Interviewer: The target is an Asp23/Gls24 family envelope stress response protein from Lachnospiraceae.

Target sequence: MDTIKIANEVVAVIAALAAMEVDGVKSMAGNITNEMIQKLSKKSLSKGVRVDVNEGRVSVVLMLNIDYNASIPKVSENVQNRVKNAIESMTDLCVLEVVVKVAGVSVA

Starting binder: SSLSKLLPFSVKLEDGSIALLGREGDGPYILLVYDKEENDLDVFVFPKSADIEIDVNKREVYVRYGNREVLVRVEEEDGKKKFKVYERERN

Co-folded model of the target and the binder:
């Protein structure tokens, strides 16, 4: 009996929103925001988050803009933890890794 | 095997479309509707104080926060089930 797989885009949105909940994350690359209502496409998501799902296992790469006052290592660790928890709480997937890339540091 | 954890609302359609409502820890509610045919996503983020009503039998979820309302429900169109998303901003 076939099981409907969760599309990579669904996992990508979960990861992006979780990352933006972390103190020190200013924004994400692309047009992904924490606004209450968004219509998102695969194209806009791919600018800020990449997801690979293979046999129930997930690897995530995030492109984040970090506040200049924030500790990049600490923010990255907090993002990794929150993203893993969000994906694993909302799906049956197992997160193998979350890679945080700093796209920029915001002074404003 | 279980493919997802127990969420307040989680619906999968035969075509691969998905709607779910969930949250992580003390974070906001995420209401996500993925339309497989159109390959697009509607994403709604609400504070935990939002009013949420779920009708499991109708496979509907209604969320209200402030002057904003969102209704997601399953409707039949040409013999196929589809998610419909209705949203309103009241004055």
């Amino acid at each position: 009996m076939d099981t409907i797989k969760i599309a990579n885009e669904v996992v990508a949105v979960i990861a992006a929103l979780a990352a933006m909940e972390v103190d020190g994350v200013k924004s994400m690359a692309g047009n992904i925001t924490n606004e209450m209502i968004q219509k998102l496409s695969k194209k806009s998501l791919s600018k800020g988050v990449r997801v690979d799902v293979n046999e129930g296992r997930v690897s995530v790469v995030l492109m984040l803009n970090i506040d200049y006052n924030a500790s990049i290592p600490k923010v990255s660790e907090n993002v990794q933890n929150r993203v893993k928890n969000a994906i694993e709480s909302m799906t049956d997937l197992c997160v193998l890794e979350v890679v945080v890339k700093v796209a920029g540091v915001s002074v404003a | 095997s279980s493919l997802s954890k127990l969420l307040p609302f989680s619906v999968k359609l035969e075509d691969g479309s998905i709607a779910l409502l969930g949250r992580e820890g003390d974070g906001p509610y995420i209401l996500l509707v993925y339309d497989k045919e159109e390959n697009d996503l509607d994403v709604f983020v609400f504070p935990k104080s939002a009013d949420i009503e779920i009708d499991v039998n109708k496979r509907e979820v209604y969320v209200r926060y402030g002057n904003r309302e969102v209704l997601v429900r399953v409707e039949e169109e040409d013999g196929k089930k589809k998610f419909k998303v209705y949203e309103r901003e009241r004055n």

Designer: All structures and effects on binding here are a model's predictions, not measurements.

Interviewer: The first round is S4Y. The binder's S4, in a loop, grazes target M90, T91 and D92. Does the swap help or harm binding?

Designer: It harms predicted binding. The binder no longer settles convincingly on the target, perhaps because this loop suits a small polar residue. The starting design stays as our template.

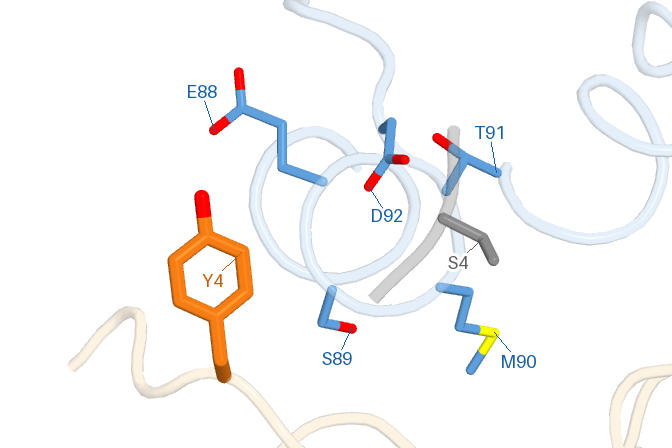
S4Y overlaid on the earlier pose near target M90, T91 and D92, with the old side chain gray, the new one orange and target residues blue. Here and below, any dashes link polar atoms that lie close in one sampled model; a bond that most other predictions lack is treated as absent in the text.

Interviewer: In neighboring strands, binder I30 rests on target L17 and M90, and binder F44 on target I37. Should I prioritize I30A/F44M?

Designer: No, predicted binding falls, and the pose becomes uncertain. Both swaps reduce hydrophobic bulk, which probably weakens packing, but their effects can't be separated.

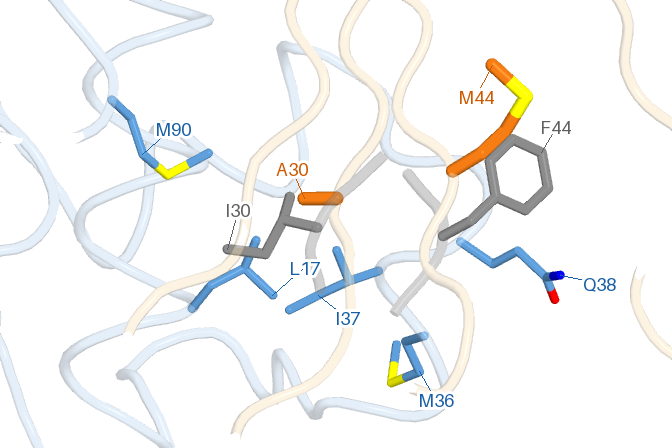
I30A/F44M with target L17, I37 and M90.

Interviewer: Back at the loop serine that brushes target M90 to D92, does S4I improve recognition?

Designer: No, modelled recognition worsens, again without a reliable pose. Isoleucine and tyrosine are both larger and more hydrophobic than serine, which may be the shared problem.

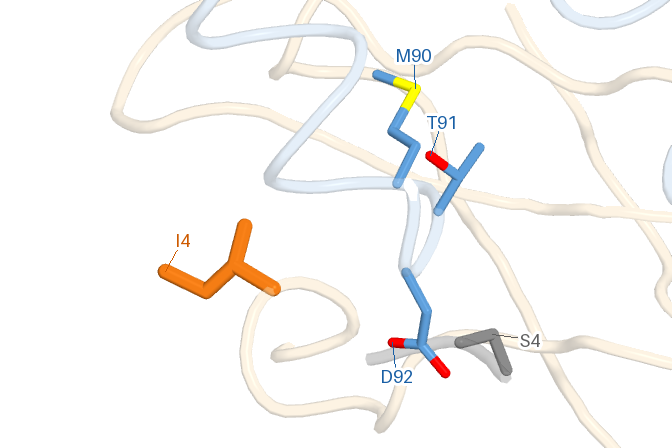
S4I overlaid on the earlier pose near target M90, T91 and D92.

Interviewer: Binder Y34 lies against target A7 and V10, while binder L3 skims target T91 and D92, and binder E87 skims target I37. How does L3M/Y34I/E87Y change binding?

Designer: It leaves predicted binding about as is. The new isoleucine meets target E9, the tyrosine meets target I37, and the methionine finds no lasting partner. Packing on target I6 and M36 is lost, so gains and losses may cancel. We keep the template.

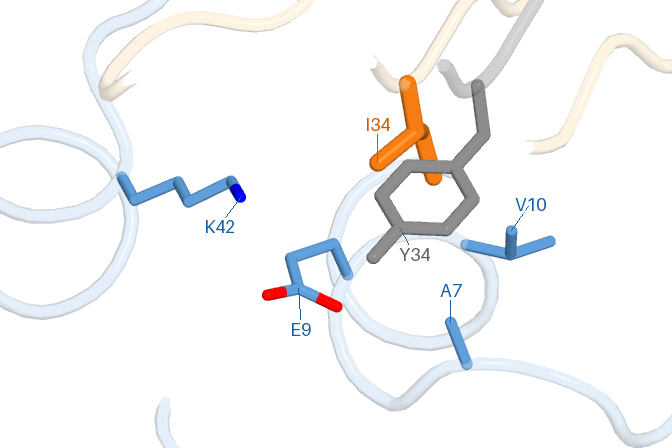
Y34I with target A7, E9 and V10.

Interviewer: Binder N39, in the fourth strand, lightly touches target E9 and K42. Does N39E help or harm?

Designer: It helps greatly in the prediction, and becomes the template. The glutamate only brushes target S41 and K42, so direct contacts hardly explain the gain, though attraction to that lysine may contribute. Elsewhere, binder S4 hydrogen-bonds to the backbone of target S89, and binder K12 forms a salt bridge with target D2.

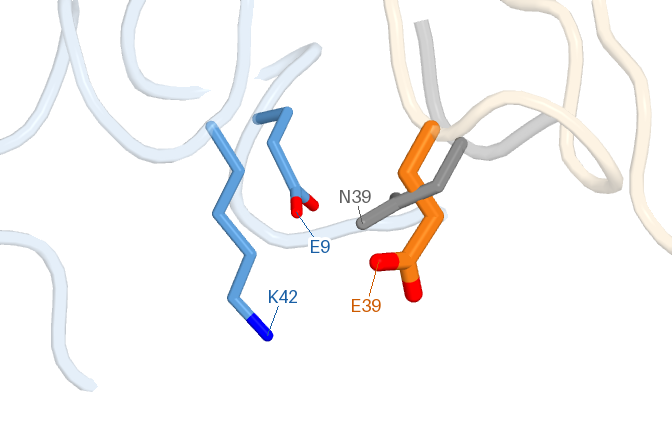
N39E with target E9 and K42.

Interviewer: In that strand, binder L41 contacts target E9, V10 and V13, and pairs its backbone with target L40. Should I prioritize L41V?

Designer: Yes, expected binding rises, so we carry it forward. Valine gives up target V10 but keeps the rest, and binder E39 now makes a salt bridge with target K42. A smaller, beta-branched residue favors strand geometry and may let the two chains sit more snugly.

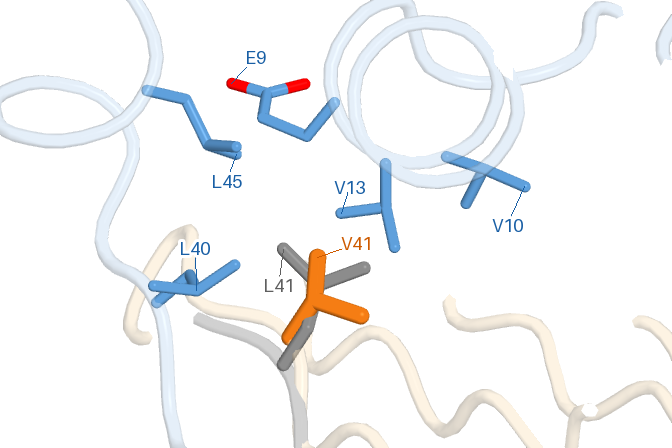
L41V with target E9, V10, V13 and L40.

Interviewer: Further along, binder V45 touches target L17 and shares a backbone hydrogen bond with target M36. Does V45L improve recognition?

Designer: No, predicted recognition is essentially unaffected. Leucine keeps both contacts and reaches target N34, but the strand loses packing on target K39 and L40, possibly an even trade. The template stands.

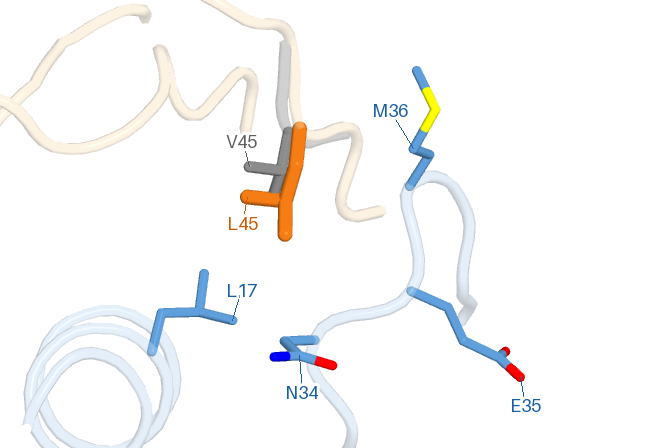
V45L with target L17, N34 and M36.

Interviewer: Binder D26, in a loop, has no regular target partner, and P28, in the third strand, leans on target E21. What does D26G/P28R do?

Designer: It boosts modelled binding, and both swaps enter the template. Arginine forms a salt bridge with target E21 and a hydrogen bond to the backbone of target L17, despite approaching the positive target R82, which the glycine grazes. Charge pairing is a plausible reason, but removing the aspartate could matter too.

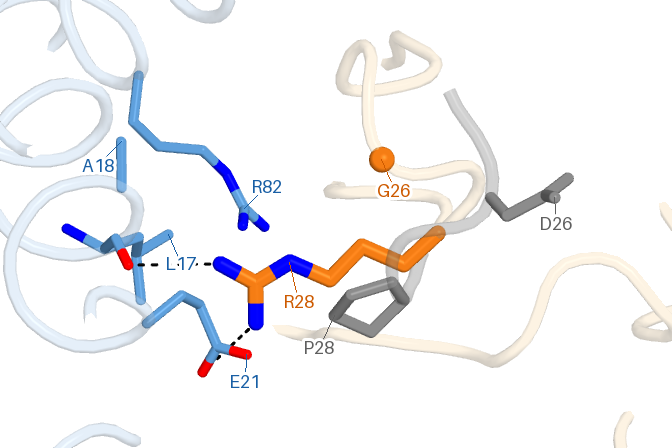
D26G/P28R with target L17, E21 and R82.

Interviewer: Binder V43, midway along the fourth strand, sits against target V13, L17 and Q38, and pairs with the Q38 backbone. Does V43W help or harm?

Designer: It harms computed binding. Tryptophan reaches target I37, K42 and L45, but the pose shifts. The backbone bond to target Q38 disappears, as do binder E39's links to target K42. The ring seems too large to preserve the strand pairing.

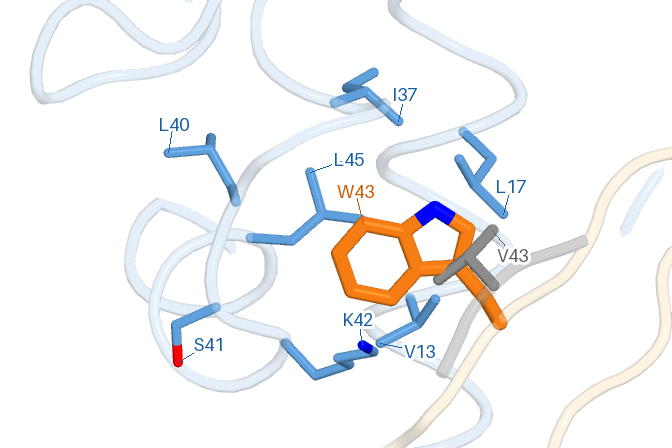
V43W with target V13, L17, I37, K42 and L45.

Interviewer: Binder D40, in the same strand, lies against target K39. Should I prioritize D40E?

Designer: No, predicted binding falls sharply. Glutamate retains the charge and that contact, and adds target S41. The contacts don't explain so large a drop.

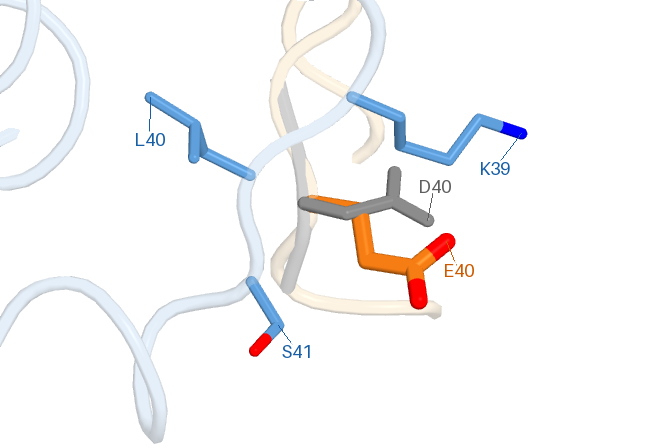
D40E with target K39 and S41.

Interviewer: Binder L32, in the third strand, covers V13 and I14 on a target helix. Does L32I improve recognition?

Designer: No, modelled recognition is much the same. Isoleucine keeps both and adds target V10, while nearby valines lose contact with target E9 and L17. Either hydrophobic shape seems acceptable, and leucine stays.

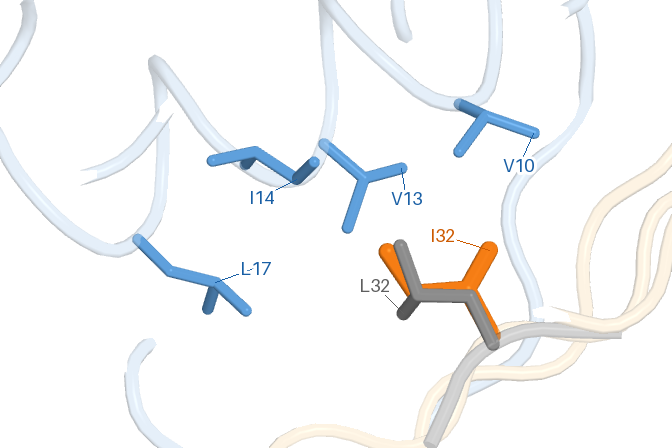
L32I with target V10, V13 and I14.

Interviewer: Binder K36 is a loop residue with no consistent target contact. Binder V41 touches target E9 and V13 and pairs with target L40. How does K36A/V41L change binding?

Designer: It erodes predicted binding severely. Leucine regains target V10, alanine finds no partner, and packing on target L17 and A86 thins elsewhere. The earlier preference for valine makes leucine a suspect, but losing the lysine may also contribute.

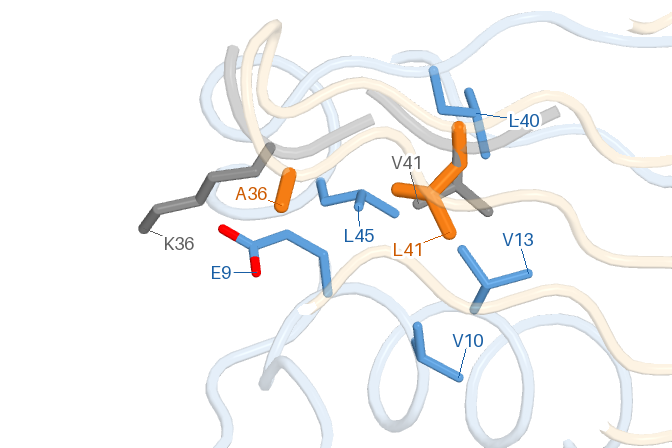
K36A/V41L with target E9, V10, V13 and L40.

Interviewer: Returning to the binder aspartate beside target K39, does D40W help or harm?

Designer: It harms expected binding, though less than glutamate does. Tryptophan still touches target K39. Lost charge can't explain both results, so I infer that this position prefers a short side chain.

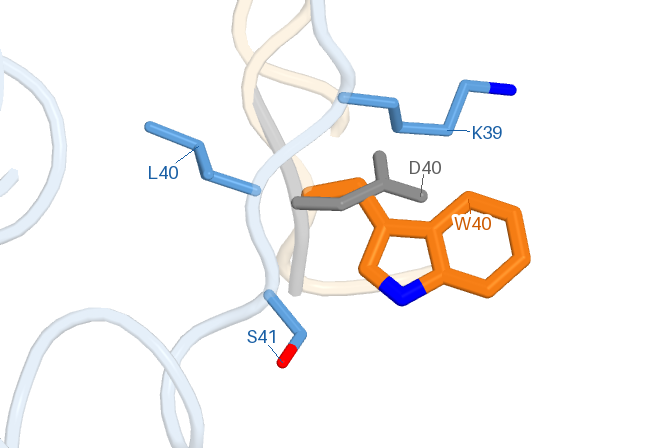
D40W with target K39, L40 and S41.

Interviewer: In the second strand, binder L20 touches target M90, and binder E24 contacts target A86 and forms a salt bridge with target R82. Should I prioritize L20Y/E24Y?

Designer: No, computed binding falls steeply. Binder Y20 reaches target V10 and M90, and binder Y24 reaches target L17, E21 and M90, both adding hydrogen bonds. But the salt bridge goes, and binder R28 and I30 lose their hold on target L17. The rings may displace useful contacts, though neither can be blamed individually.

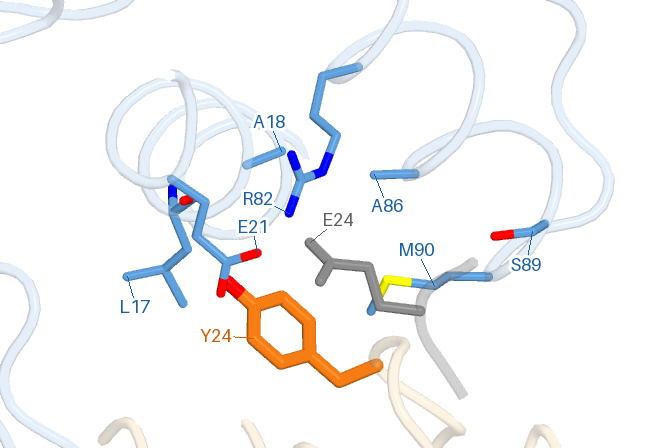
E24Y with target L17, E21, R82 and M90.

Interviewer: In that strand, binder I18 rests on I6 and A7 in a target loop. Does I18D improve recognition?

Designer: No, predicted recognition barely changes. Aspartate touches target I6 and V10 and hydrogen-bonds to the backbone of target A7, perhaps compensating for the lost hydrophobic surface. The template keeps isoleucine.

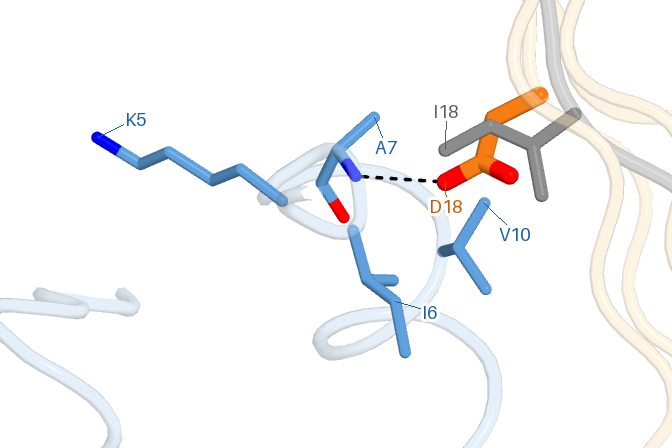
I18D with target I6, A7 and V10.

Interviewer: Binder R28 bonds to target E21 and the L17 backbone, with target R82 close by. What does R28I do?

Designer: It erodes modelled binding. Isoleucine only grazes target E21 and can form neither bond. This suggests that arginine's polar contacts outweigh any repulsion from target R82.

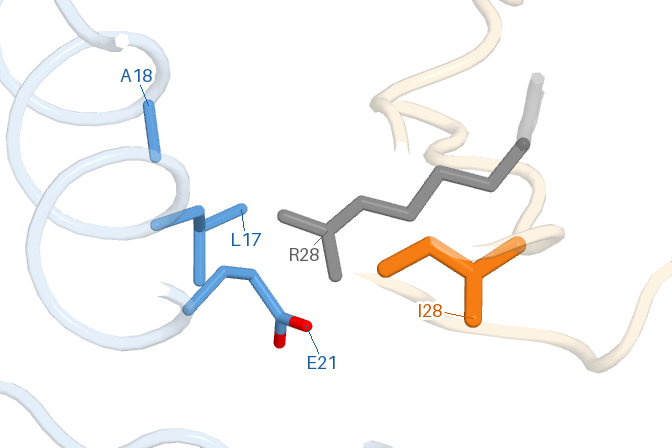
R28I with target L17, A18 and E21.

Interviewer: Binder R23 brushes target S89 and M90, binder E24 still engages target R82 and A86, and binder V45 has no persistent contact in this template. Does R23Q/E24L/V45L help or harm?

Designer: It helps predicted binding, and all three enter the template. Binder L24 nestles against target L17, A18, E21 and M90, while the glutamine grazes M90. Binder L45 touches target L17 and N34 and pairs with target M36. The backbones of binder G25 and G26 now bond to target E21, and binder R28 bonds to target N34. Filling the hydrophobic patch may repay the lost salt bridge, but no swap earns sole credit, and V45L alone was neutral earlier.

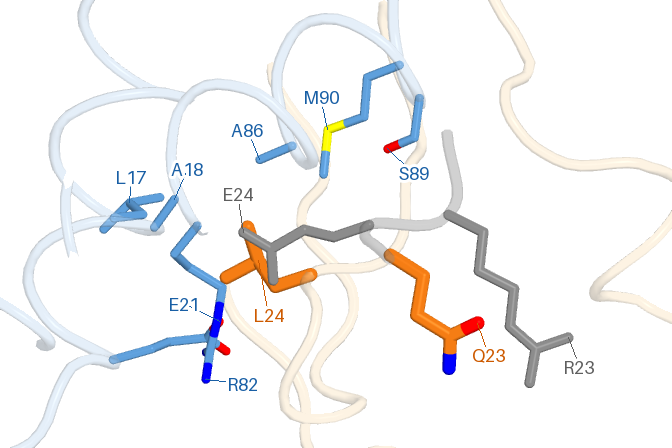
R23Q/E24L with target L17, A18, E21 and M90.

Interviewer: Binder Y34 covers target A7, E9 and V10, and binder L45 meets target L17, N34 and M36. Should I prioritize Y34I/L45M?

Designer: No, expected binding falls. Methionine keeps leucine's contacts, but isoleucine loses target A7, and contacts with target I4 and between binder R28 and target N34 disappear. Reduced coverage may be the cause, though Y34I also appeared in a neutral combination, so the blame is uncertain.

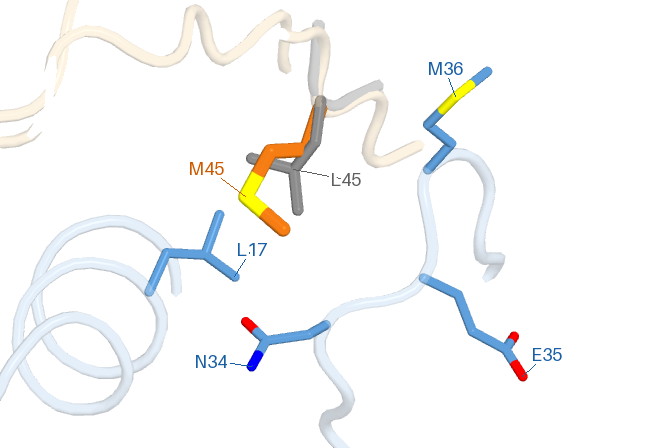
L45M with target L17, N34 and M36.

Interviewer: Which design comes out best overall?

Designer: The one carrying R23Q/E24L/D26G/P28R/N39E/L41V/V45L. Its predicted binding is far better than the start's, with a confidently modelled interface.

Final binder: SSLSKLLPFSVKLEDGSIALLGQLGGGRYILLVYDKEEEDVDVFLFPKSADIEIDVNKREVYVRYGNREVLVRVEEEDGKKKFKVYERERN

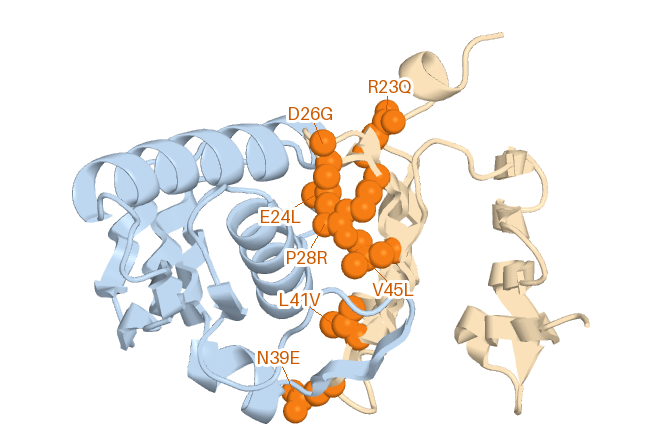
The final complex, with the target pale blue, the binder pale orange and side chains changed from the start as orange spheres.

Interviewer: So what does this target want from a binder?

Designer: The predictions favor a strand that pairs its backbone with target M36, Q38, L40 and K42. Along that binder strand, they favor glutamate at 39 near target K42, a short aspartate at 40 beside target K39, and compact valines at 41 and 43 against target V13. Leucine or valine suits 45, and the best design keeps phenylalanines at 44 and 46 on target I37 and M36.

They also favor medium-sized hydrophobic side chains at binder positions 24, 30 and 32, covering target V13, L17, A18 and M90, although the evidence for 24 and 30 comes from combined swaps. The best design retains tyrosine at 34 over target A7 and V10. Arginine at 28 and the neighboring glycine backbones supply polar partners for target N34 and E21.

They disfavor large hydrophobic residues at binder position 4, longer side chains at 40, tryptophan at 43, isoleucine at 28, and tyrosines at 20 and 24 together. Extra contacts seem worth little when they disturb the strand pairing or displace existing packing.